# Tuning a helical minibinder against a Moraxella PIN domain

A tryptophan on one of the target's helices marked a largely nonpolar binding site, bordered by a loop carrying histidine, lysine and aspartate. The target was a PIN domain-containing protein from Moraxella nonliquefaciens, and the binder had 67 residues. All structures were computer models, and all binding outcomes were predictions drawn from them.

Target sequence: MYLLDTHIVIWLAQEPQKLNERLKALPLNKSIKVYFSTVNLWEVTIKKALGKADFDIDVKLLYQHLIENWYVQLPVLSRHCLLVQNLPLYHKDPFDKLIIAQTMSENFTLITKDTIISQYPNLKLF

Starting binder: SAERRRIYEWMAEKFEELFRLWERYQRAFDAGDDAAAEEAEDEFLRLILEIQRRWTEFQEREARRRQ

A model of the two together, with the target as the first chain:
Amino acid sequence: MYLLDTHIVIWLAQEPQKLNERLKALPLNKSIKVYFSTVNLWEVTIKKALGKADFDIDVKLLYQHLIENWYVQLPVLSRHCLLVQNLPLYHKDPFDKLIIAQTMSENFTLITKDTIISQYPNLKLF
Amino acid sequence: SAERRRIYEWMAEKFEELFRLWERYQRAFDAGDDAAAEEAEDEFLRLILEIQRRWTEFQEREARRRQ
């Protein structure tokens, strides 16, 4: 099972041609689930509202696109938040840290381009 | 609906609170103040759970509400 980070979610919506074809084929396999987090959607929303976004995405259309392409929404659970508090302070962005905690808590594999993530022990990477 | 508008206004207020917590976390992180960073993080996580709970309750009511 896989979880997308927010940068991958943004590229799926705006520049899917930049993503690995093997990655884009994953949700089509019935034995595989590829998740996106509620946090991905909120990070996009907040950054746009604050003028901090280098992307131009309609969050409603992003959500519809993800669901229509068989991606599954992962909500934030209390166990995810508890795990965040045990992770080292490697990231300046708390959204990124929460995504990592969700990945570890669910024993998923994270799909990301972020190289700082390799510092977290026991994190499975795509 | 009036409930939908109220929930969106509430969410806008909460996203502003999340931003302020995010900035507080980043300032504490940059200052090397781990205790302050952890405190801001804890508040950030509690707010995330509250927003999700309230939004989920709203969506469930909308799904049960038929015309």

The binder's first helix placed Phe15 against target Trp42, and Tyr25 and Phe29 against the loop around target Lys92. Its second helix covered target Val76, Cys81, Val84 and Phe95. Every mutation was made in the binder, and each mutant was compared with the baseline, the best design up to that point.

## Tyrosine 25 to phenylalanine, phenylalanine 29 to isoleucine, aspartate 34 to leucine

Once these mutations were introduced, the predicted interaction weakened. Phenylalanine lacked the hydroxyl available for Tyr25's hydrogen bond to the target's His91 backbone, and isoleucine offered the loop no flat ring. No reliable pose emerged to test either explanation, and the starting design remained the baseline.

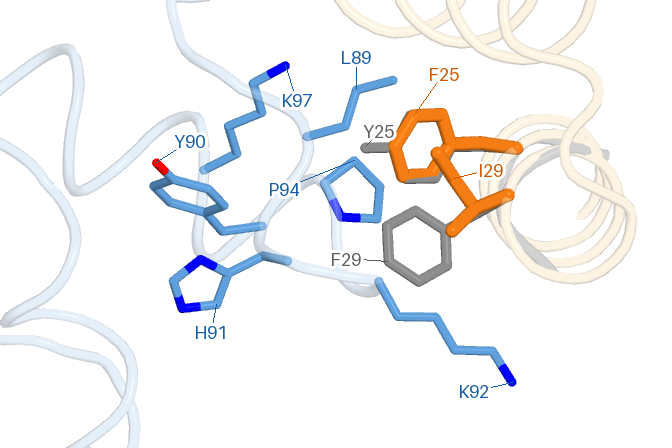
Tyrosine 25 to phenylalanine and phenylalanine 29 to isoleucine, overlaid on the earlier pose near target Leu89 to Lys92, with old side chains gray, new ones orange and target residues blue. Only one of the repeated predictions is pictured each time, with dashes for its possible hydrogen bonds; the text follows the consensus of the predictions, so the two can differ.

## Glutamate 38 to arginine, leucine 45 to asparagine

Predicted binding strength was higher than for the baseline. Glu38 had made no steady contact, whereas Arg38 hydrogen-bonded to the target's Leu87 backbone and lay against its Leu89, despite the like charge of target Lys97 nearby. Asn45 kept target Cys81 but lost Val84 and Leu98, and binder Trp22 gained a hydrogen bond to target Asp93. The new contacts perhaps outweighed the lost packing. This mutant became the baseline.

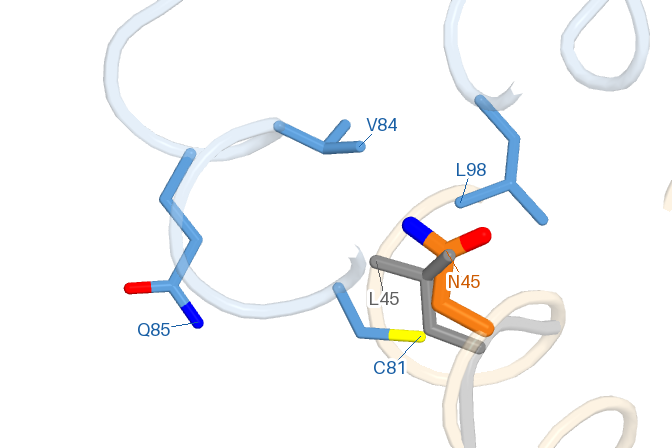
Leucine 45 to asparagine, with target Cys81, Val84 and Leu98.

## Phenylalanine 29 to histidine, arginine 38 to isoleucine, phenylalanine 44 to tyrosine

This mutant looked like a far worse binder in the predictions, and its placement was uncertain. Isoleucine could not reproduce Arg38's side-chain hydrogen bond. Both rings also became more polar, which may have suited neither target Leu89 beside position 29 nor target Pro94 and Phe95 beside position 44.

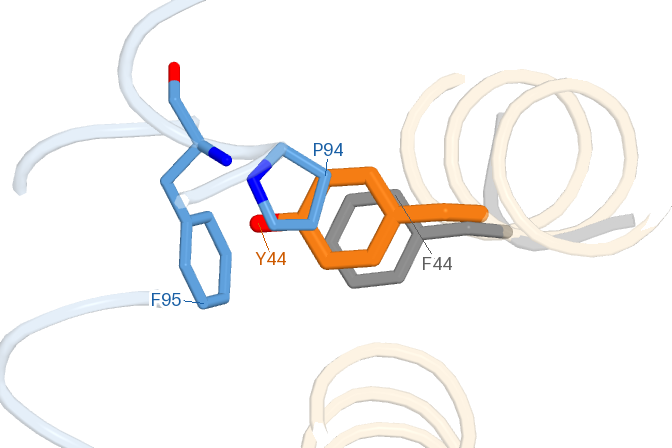
Phenylalanine 44 to tyrosine, overlaid on the earlier pose by target Pro94 and Phe95.

## Tyrosine 25 to asparagine, arginine 38 to threonine, asparagine 45 to methionine

After these mutations, the computed affinity was lower. Asn25 retained only target Pro94, and Thr38 made no steady contact. Met45 reached target Cys81, Val84, Pro94 and Leu98, but this broader packing apparently could not make up for two shortened side chains leaving the loop.

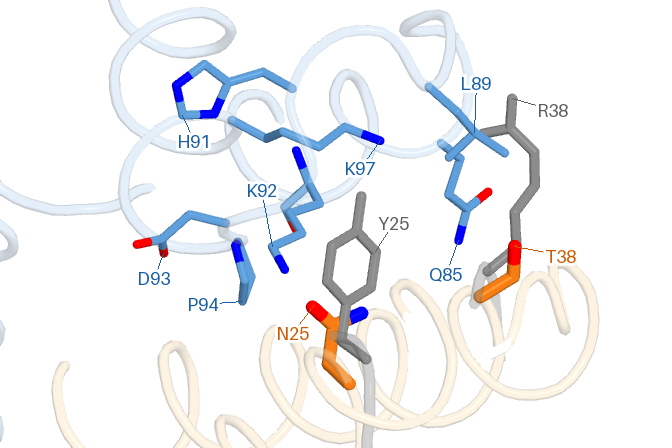
Tyrosine 25 to asparagine and arginine 38 to threonine, with target Leu89, His91 and Pro94.

## Phenylalanine 29 to leucine, glutamate 41 to alanine, asparagine 45 to leucine

The prediction for this trio was greatly weakened binding, with no dependable pose. Ala41 could not form the salt bridge to target Lys97, and Leu29 lacked the ring that had spanned target Leu89 to Lys92. Leucine had already occupied position 45 in the starting complex, making it the least likely cause.

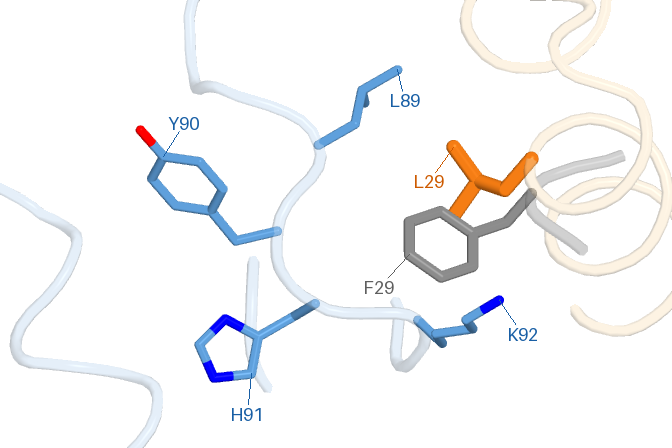
Phenylalanine 29 to leucine, with target Leu89, Tyr90, His91 and Lys92.

## Aspartate 30 to alanine, phenylalanine 44 to tryptophan, leucine 49 to serine

For the modelled complex, this was a strongly affinity-reducing change. Alanine removed the charge paired with target Lys92, serine offered little to the target's Val76 and Cys81, and tryptophan may have crowded its Pro94 and Phe95. Without a settled pose, these remained conjectures.

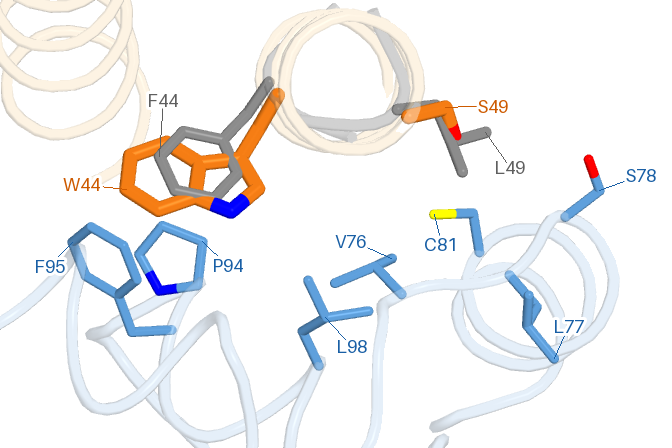
Phenylalanine 44 to tryptophan and leucine 49 to serine, overlaid on the earlier pose by target Val76, Cys81 and Phe95.

## Tyrosine 25 to tryptophan, glutamine 26 to glutamate, arginine 38 to aspartate

With these mutations in place, the predicted interaction weakened sharply, and the binder could not be placed reliably. All three original residues had hydrogen-bonded to the backbone of the target's loop, at His91, Lys92 and Leu87 respectively. The carboxylates could not donate such bonds, and tryptophan held its donor in a different position.

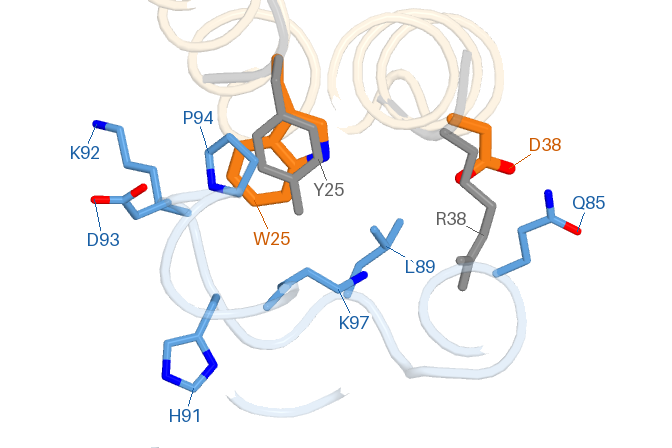
Tyrosine 25 to tryptophan and arginine 38 to aspartate, overlaid on the earlier pose by target Leu89, His91 and Lys97.

## Tyrosine 25 to phenylalanine, glutamate 41 to tyrosine, glutamine 52 to phenylalanine

Computed binding strength seemed far below the baseline's, and the pose was unresolved. Each mutation removed a polar group: Tyr25's hydroxyl, Glu41's carboxylate, and the Gln52 amide that had bonded to target Thr38 and the Val76 backbone. Added aromatic surface was apparently no substitute.

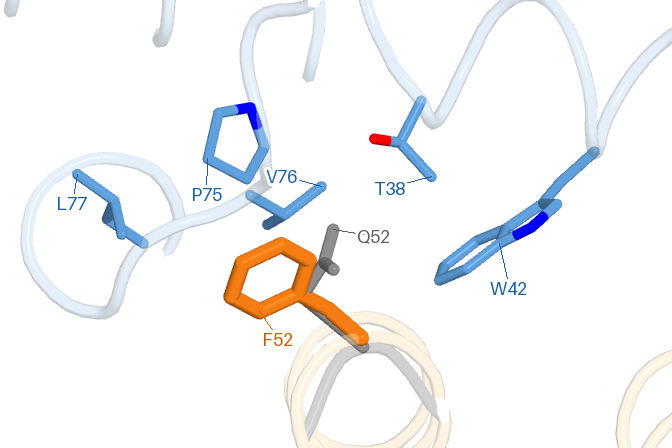
Glutamine 52 to phenylalanine, overlaid on the earlier pose by target Thr38, Trp42 and Val76.

## Phenylalanine 29 to tyrosine, leucine 49 to lysine

The models rated this mutant a much poorer binder and gave it no firm placement. Leu49 had rested on target Val76, Leu77, Ser78 and Cys81, a mostly nonpolar patch where a charge could be costly. The effect of the added hydroxyl at position 29 could not be separated from this.

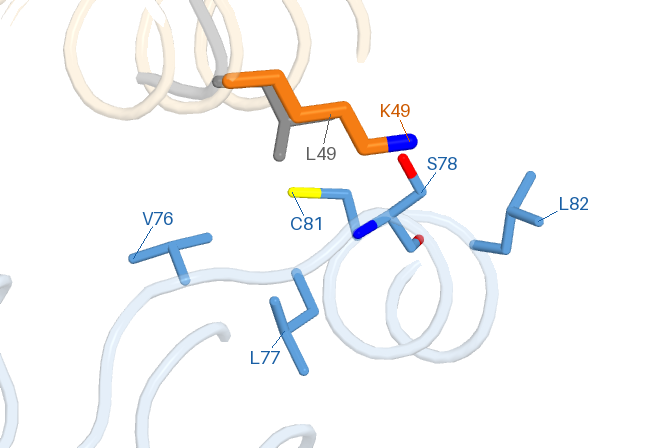
Leucine 49 to lysine, overlaid on the earlier pose by target Val76, Leu77 and Cys81.

## Tryptophan 22 to lysine, glutamine 26 to aspartate, isoleucine 48 to alanine

After these mutations, the predicted affinity was far higher. Lys22 still lay on target Pro94 and Phe95, though Trp22's hydrogen bond to target Asp93 was gone. Asp26 exchanged a bond to the target's Lys92 backbone for one to its Asp93 backbone, and Ala48 touched only target Trp42.

Elsewhere, binder Asn45 reached target Val84, and binder Arg53 bonded to target Ser78. Trimming two bulky residues may have let the helices settle better, although the contacts alone did not explain so large a gain. All three mutations entered the baseline.

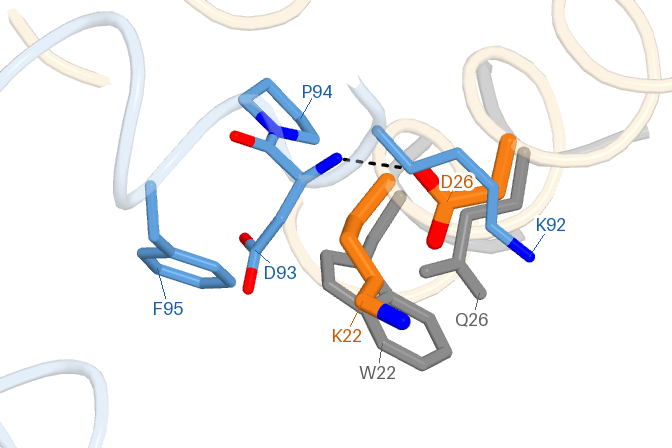
Tryptophan 22 to lysine and glutamine 26 to aspartate, with target Lys92, Asp93, Pro94 and Phe95.

## Phenylalanine 29 to leucine, phenylalanine 44 to lysine

The computed verdict on this pair was much weaker binding. Both rings had lain against the target, one along its loop and the other on its Pro94 and Phe95. No trustworthy pose remained, suggesting that at least one ring helped seat the binder.

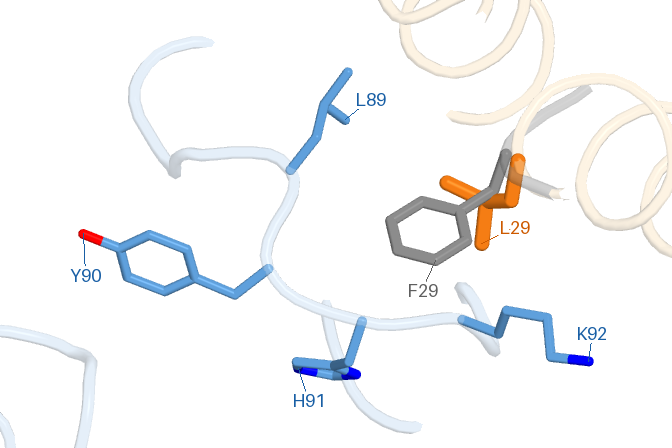
Phenylalanine 29 to leucine, overlaid on the earlier pose by target Leu89 to Lys92.

## Glutamate 41 to tyrosine, asparagine 45 to tyrosine

This double mutation was predicted to reduce affinity greatly, and it left the binder's position in doubt. It removed the charge facing target Lys97 and put two large rings a helical turn apart beside target Val84, where room may have been short.

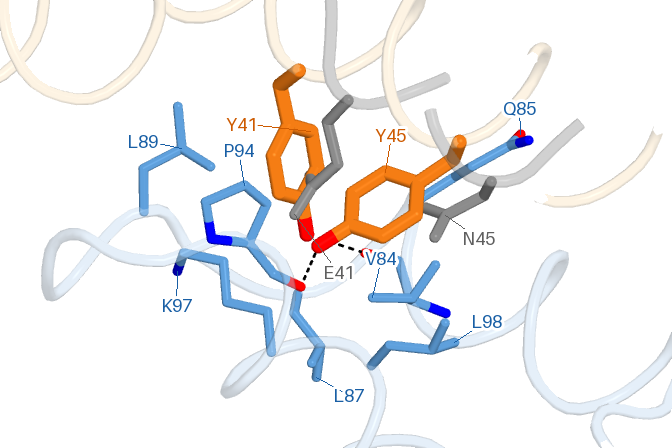
Glutamate 41 to tyrosine and asparagine 45 to tyrosine, with target Val84, Lys97 and Leu98.

## Aspartate 30 to leucine, aspartate 34 to valine

Once both aspartates were replaced, the modelled interaction weakened. Val34 touched target Leu89 as Asp34 had, but Leu30 lost the salt bridge to target Lys92. Binder Asp26 also lost its contacts with target Lys92 and Asp93, suggesting that the bridge had helped hold the loop close.

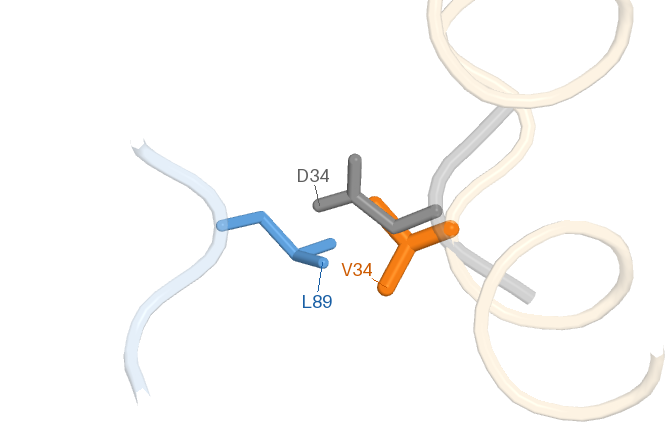
Aspartate 34 to valine, with target Leu89.

## Aspartate 26 to serine, arginine 38 to glutamate

Predicted binding strength fell far below the baseline's. Ser26 bonded to the target's Lys92 backbone in place of Asp93, while Glu38 made no steady contact. A negative charge might have seemed suited to nearby target Lys97, but arginine's reach to the loop probably mattered more.

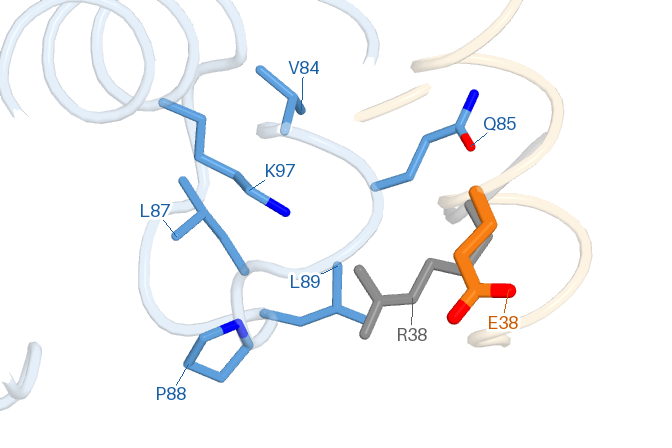
Arginine 38 to glutamate, with target Leu87, Leu89 and Lys97.

## Tyrosine 8 to glutamate, phenylalanine 19 to tyrosine, asparagine 45 to leucine

This mutant looked like a better binder in the models. Position 8 stayed clear of the target, Tyr19 kept target Ile46, Leu50 and Lys52, and Leu45 kept target Cys81 and Val84. Binder Leu18 gained packing on target Trp42, and binder Tyr25 bonded to target Lys97, against which binder Glu41 no longer packed. A subtle reseating was plausible, but no single mutation could be credited. All three were carried forward.

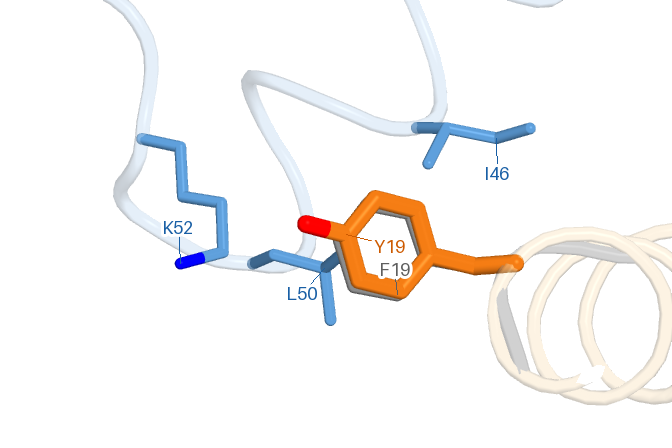
Phenylalanine 19 to tyrosine, with target Ile46, Leu50 and Lys52.

## Phenylalanine 15 to leucine, tryptophan 55 to methionine, arginine 65 to alanine

After these mutations, the expected affinity was about the same. Leu15 covered target Trp42, Thr45 and Ile46 as phenylalanine had, so a ring seemed dispensable there. Positions 55 and 65 made no steady contact before or after. A new salt bridge from binder Glu8 to target Lys60 brought no evident benefit, and the baseline stood.

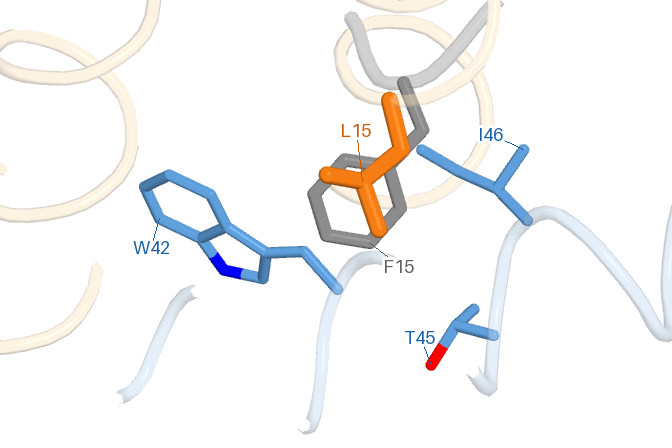
Phenylalanine 15 to leucine, with target Trp42, Thr45 and Ile46.

## Tyrosine 19 to asparagine, aspartate 34 to phenylalanine, glutamine 52 to isoleucine

The prediction here was a large loss of binding. Asn19 no longer reached target Lys52, and Phe34 only grazed target Leu89. Ile52 still touched target Trp42 and Val76 but lost both of glutamine's hydrogen bonds. Binder Tyr25 and Asp26 each lost a hydrogen bond too, suggesting a disturbance across the interface.

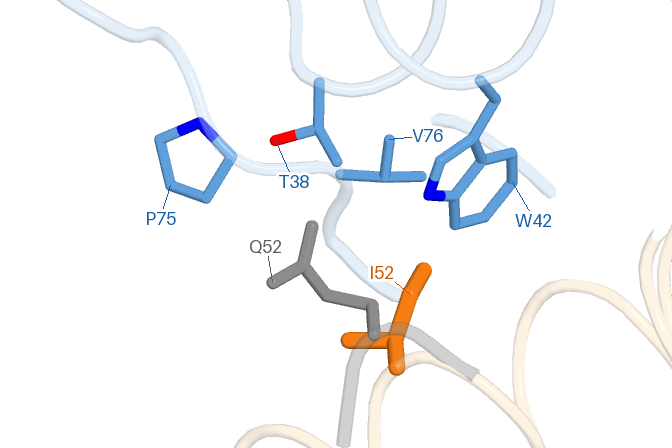
Glutamine 52 to isoleucine, with target Thr38, Trp42 and Val76.

## Leucine 18 to phenylalanine, leucine 45 to tryptophan, leucine 49 to alanine

In the computed complex, this was a strongly affinity-reducing change that yielded no convincing pose. Larger rings may have crowded target Trp42 and Phe95 at position 18, or target Cys81 and Val84 at position 45. Ala49 probably left the patch around target Val76 underfilled.

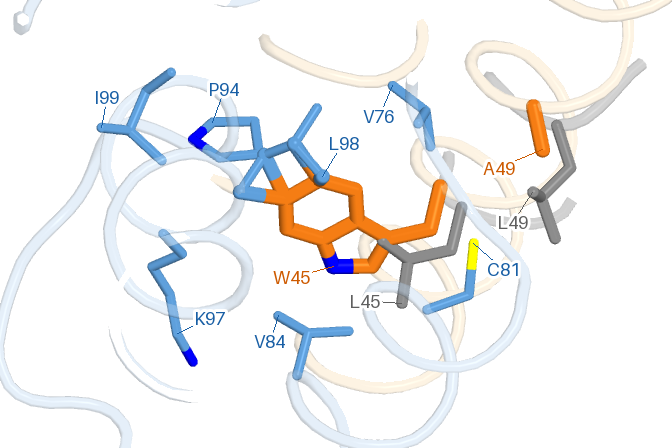
Leucine 45 to tryptophan and leucine 49 to alanine, overlaid on the earlier pose by target Val76, Cys81 and Val84.

## The resulting design

The best design carried Glu8, Tyr19, Lys22, Asp26, Arg38 and Ala48, with position 45 back at leucine. It was predicted to bind far better than the starting design, and its interface was modelled with confidence.

Final binder: SAERRRIEEWMAEKFEELYRLKERYDRAFDAGDDAAAREAEDEFLRLALEIQRRWTEFQEREARRRQ

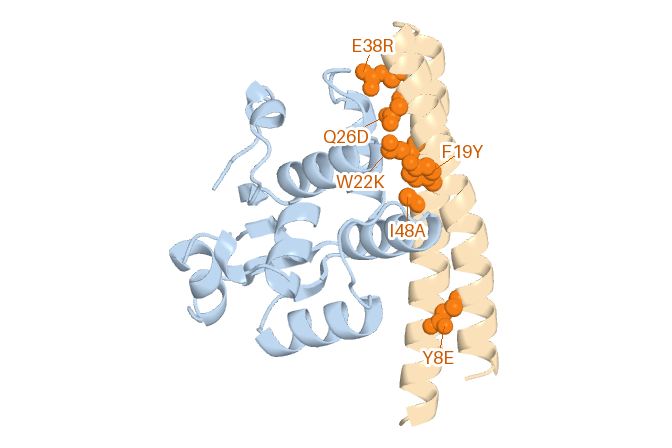
The final complex, with the target pale blue, the binder pale orange and side chains differing from the start as orange spheres.

## What the predictions favored

Because mutations always came in groups, these preferences were inferences. Along the target's Leu87 to Asp93 loop, the predictions favored binder Tyr25 and Arg38 for backbone hydrogen bonds, Phe29 for flat packing, and Asp26 and Asp30 beside target Lys92. Binder Glu41 paired with target Lys97, and binder Gln52 supplied hydrogen bonds to target Thr38 and Val76.

On the nonpolar surface, they favored phenylalanine at binder position 44, leucine at 18 and 49, and a moderately sized residue at 45. Position 15 accepted phenylalanine or leucine, and position 19 suited an aromatic ring. The largest gain came with less bulk at 22 and 48, together with Asp26.

The changes to avoid were trading hydrogen-bonding or charged anchors for nonpolar side chains, replacing Phe29 or Phe44, putting large rings at 41 or 45, and making position 49 small or charged.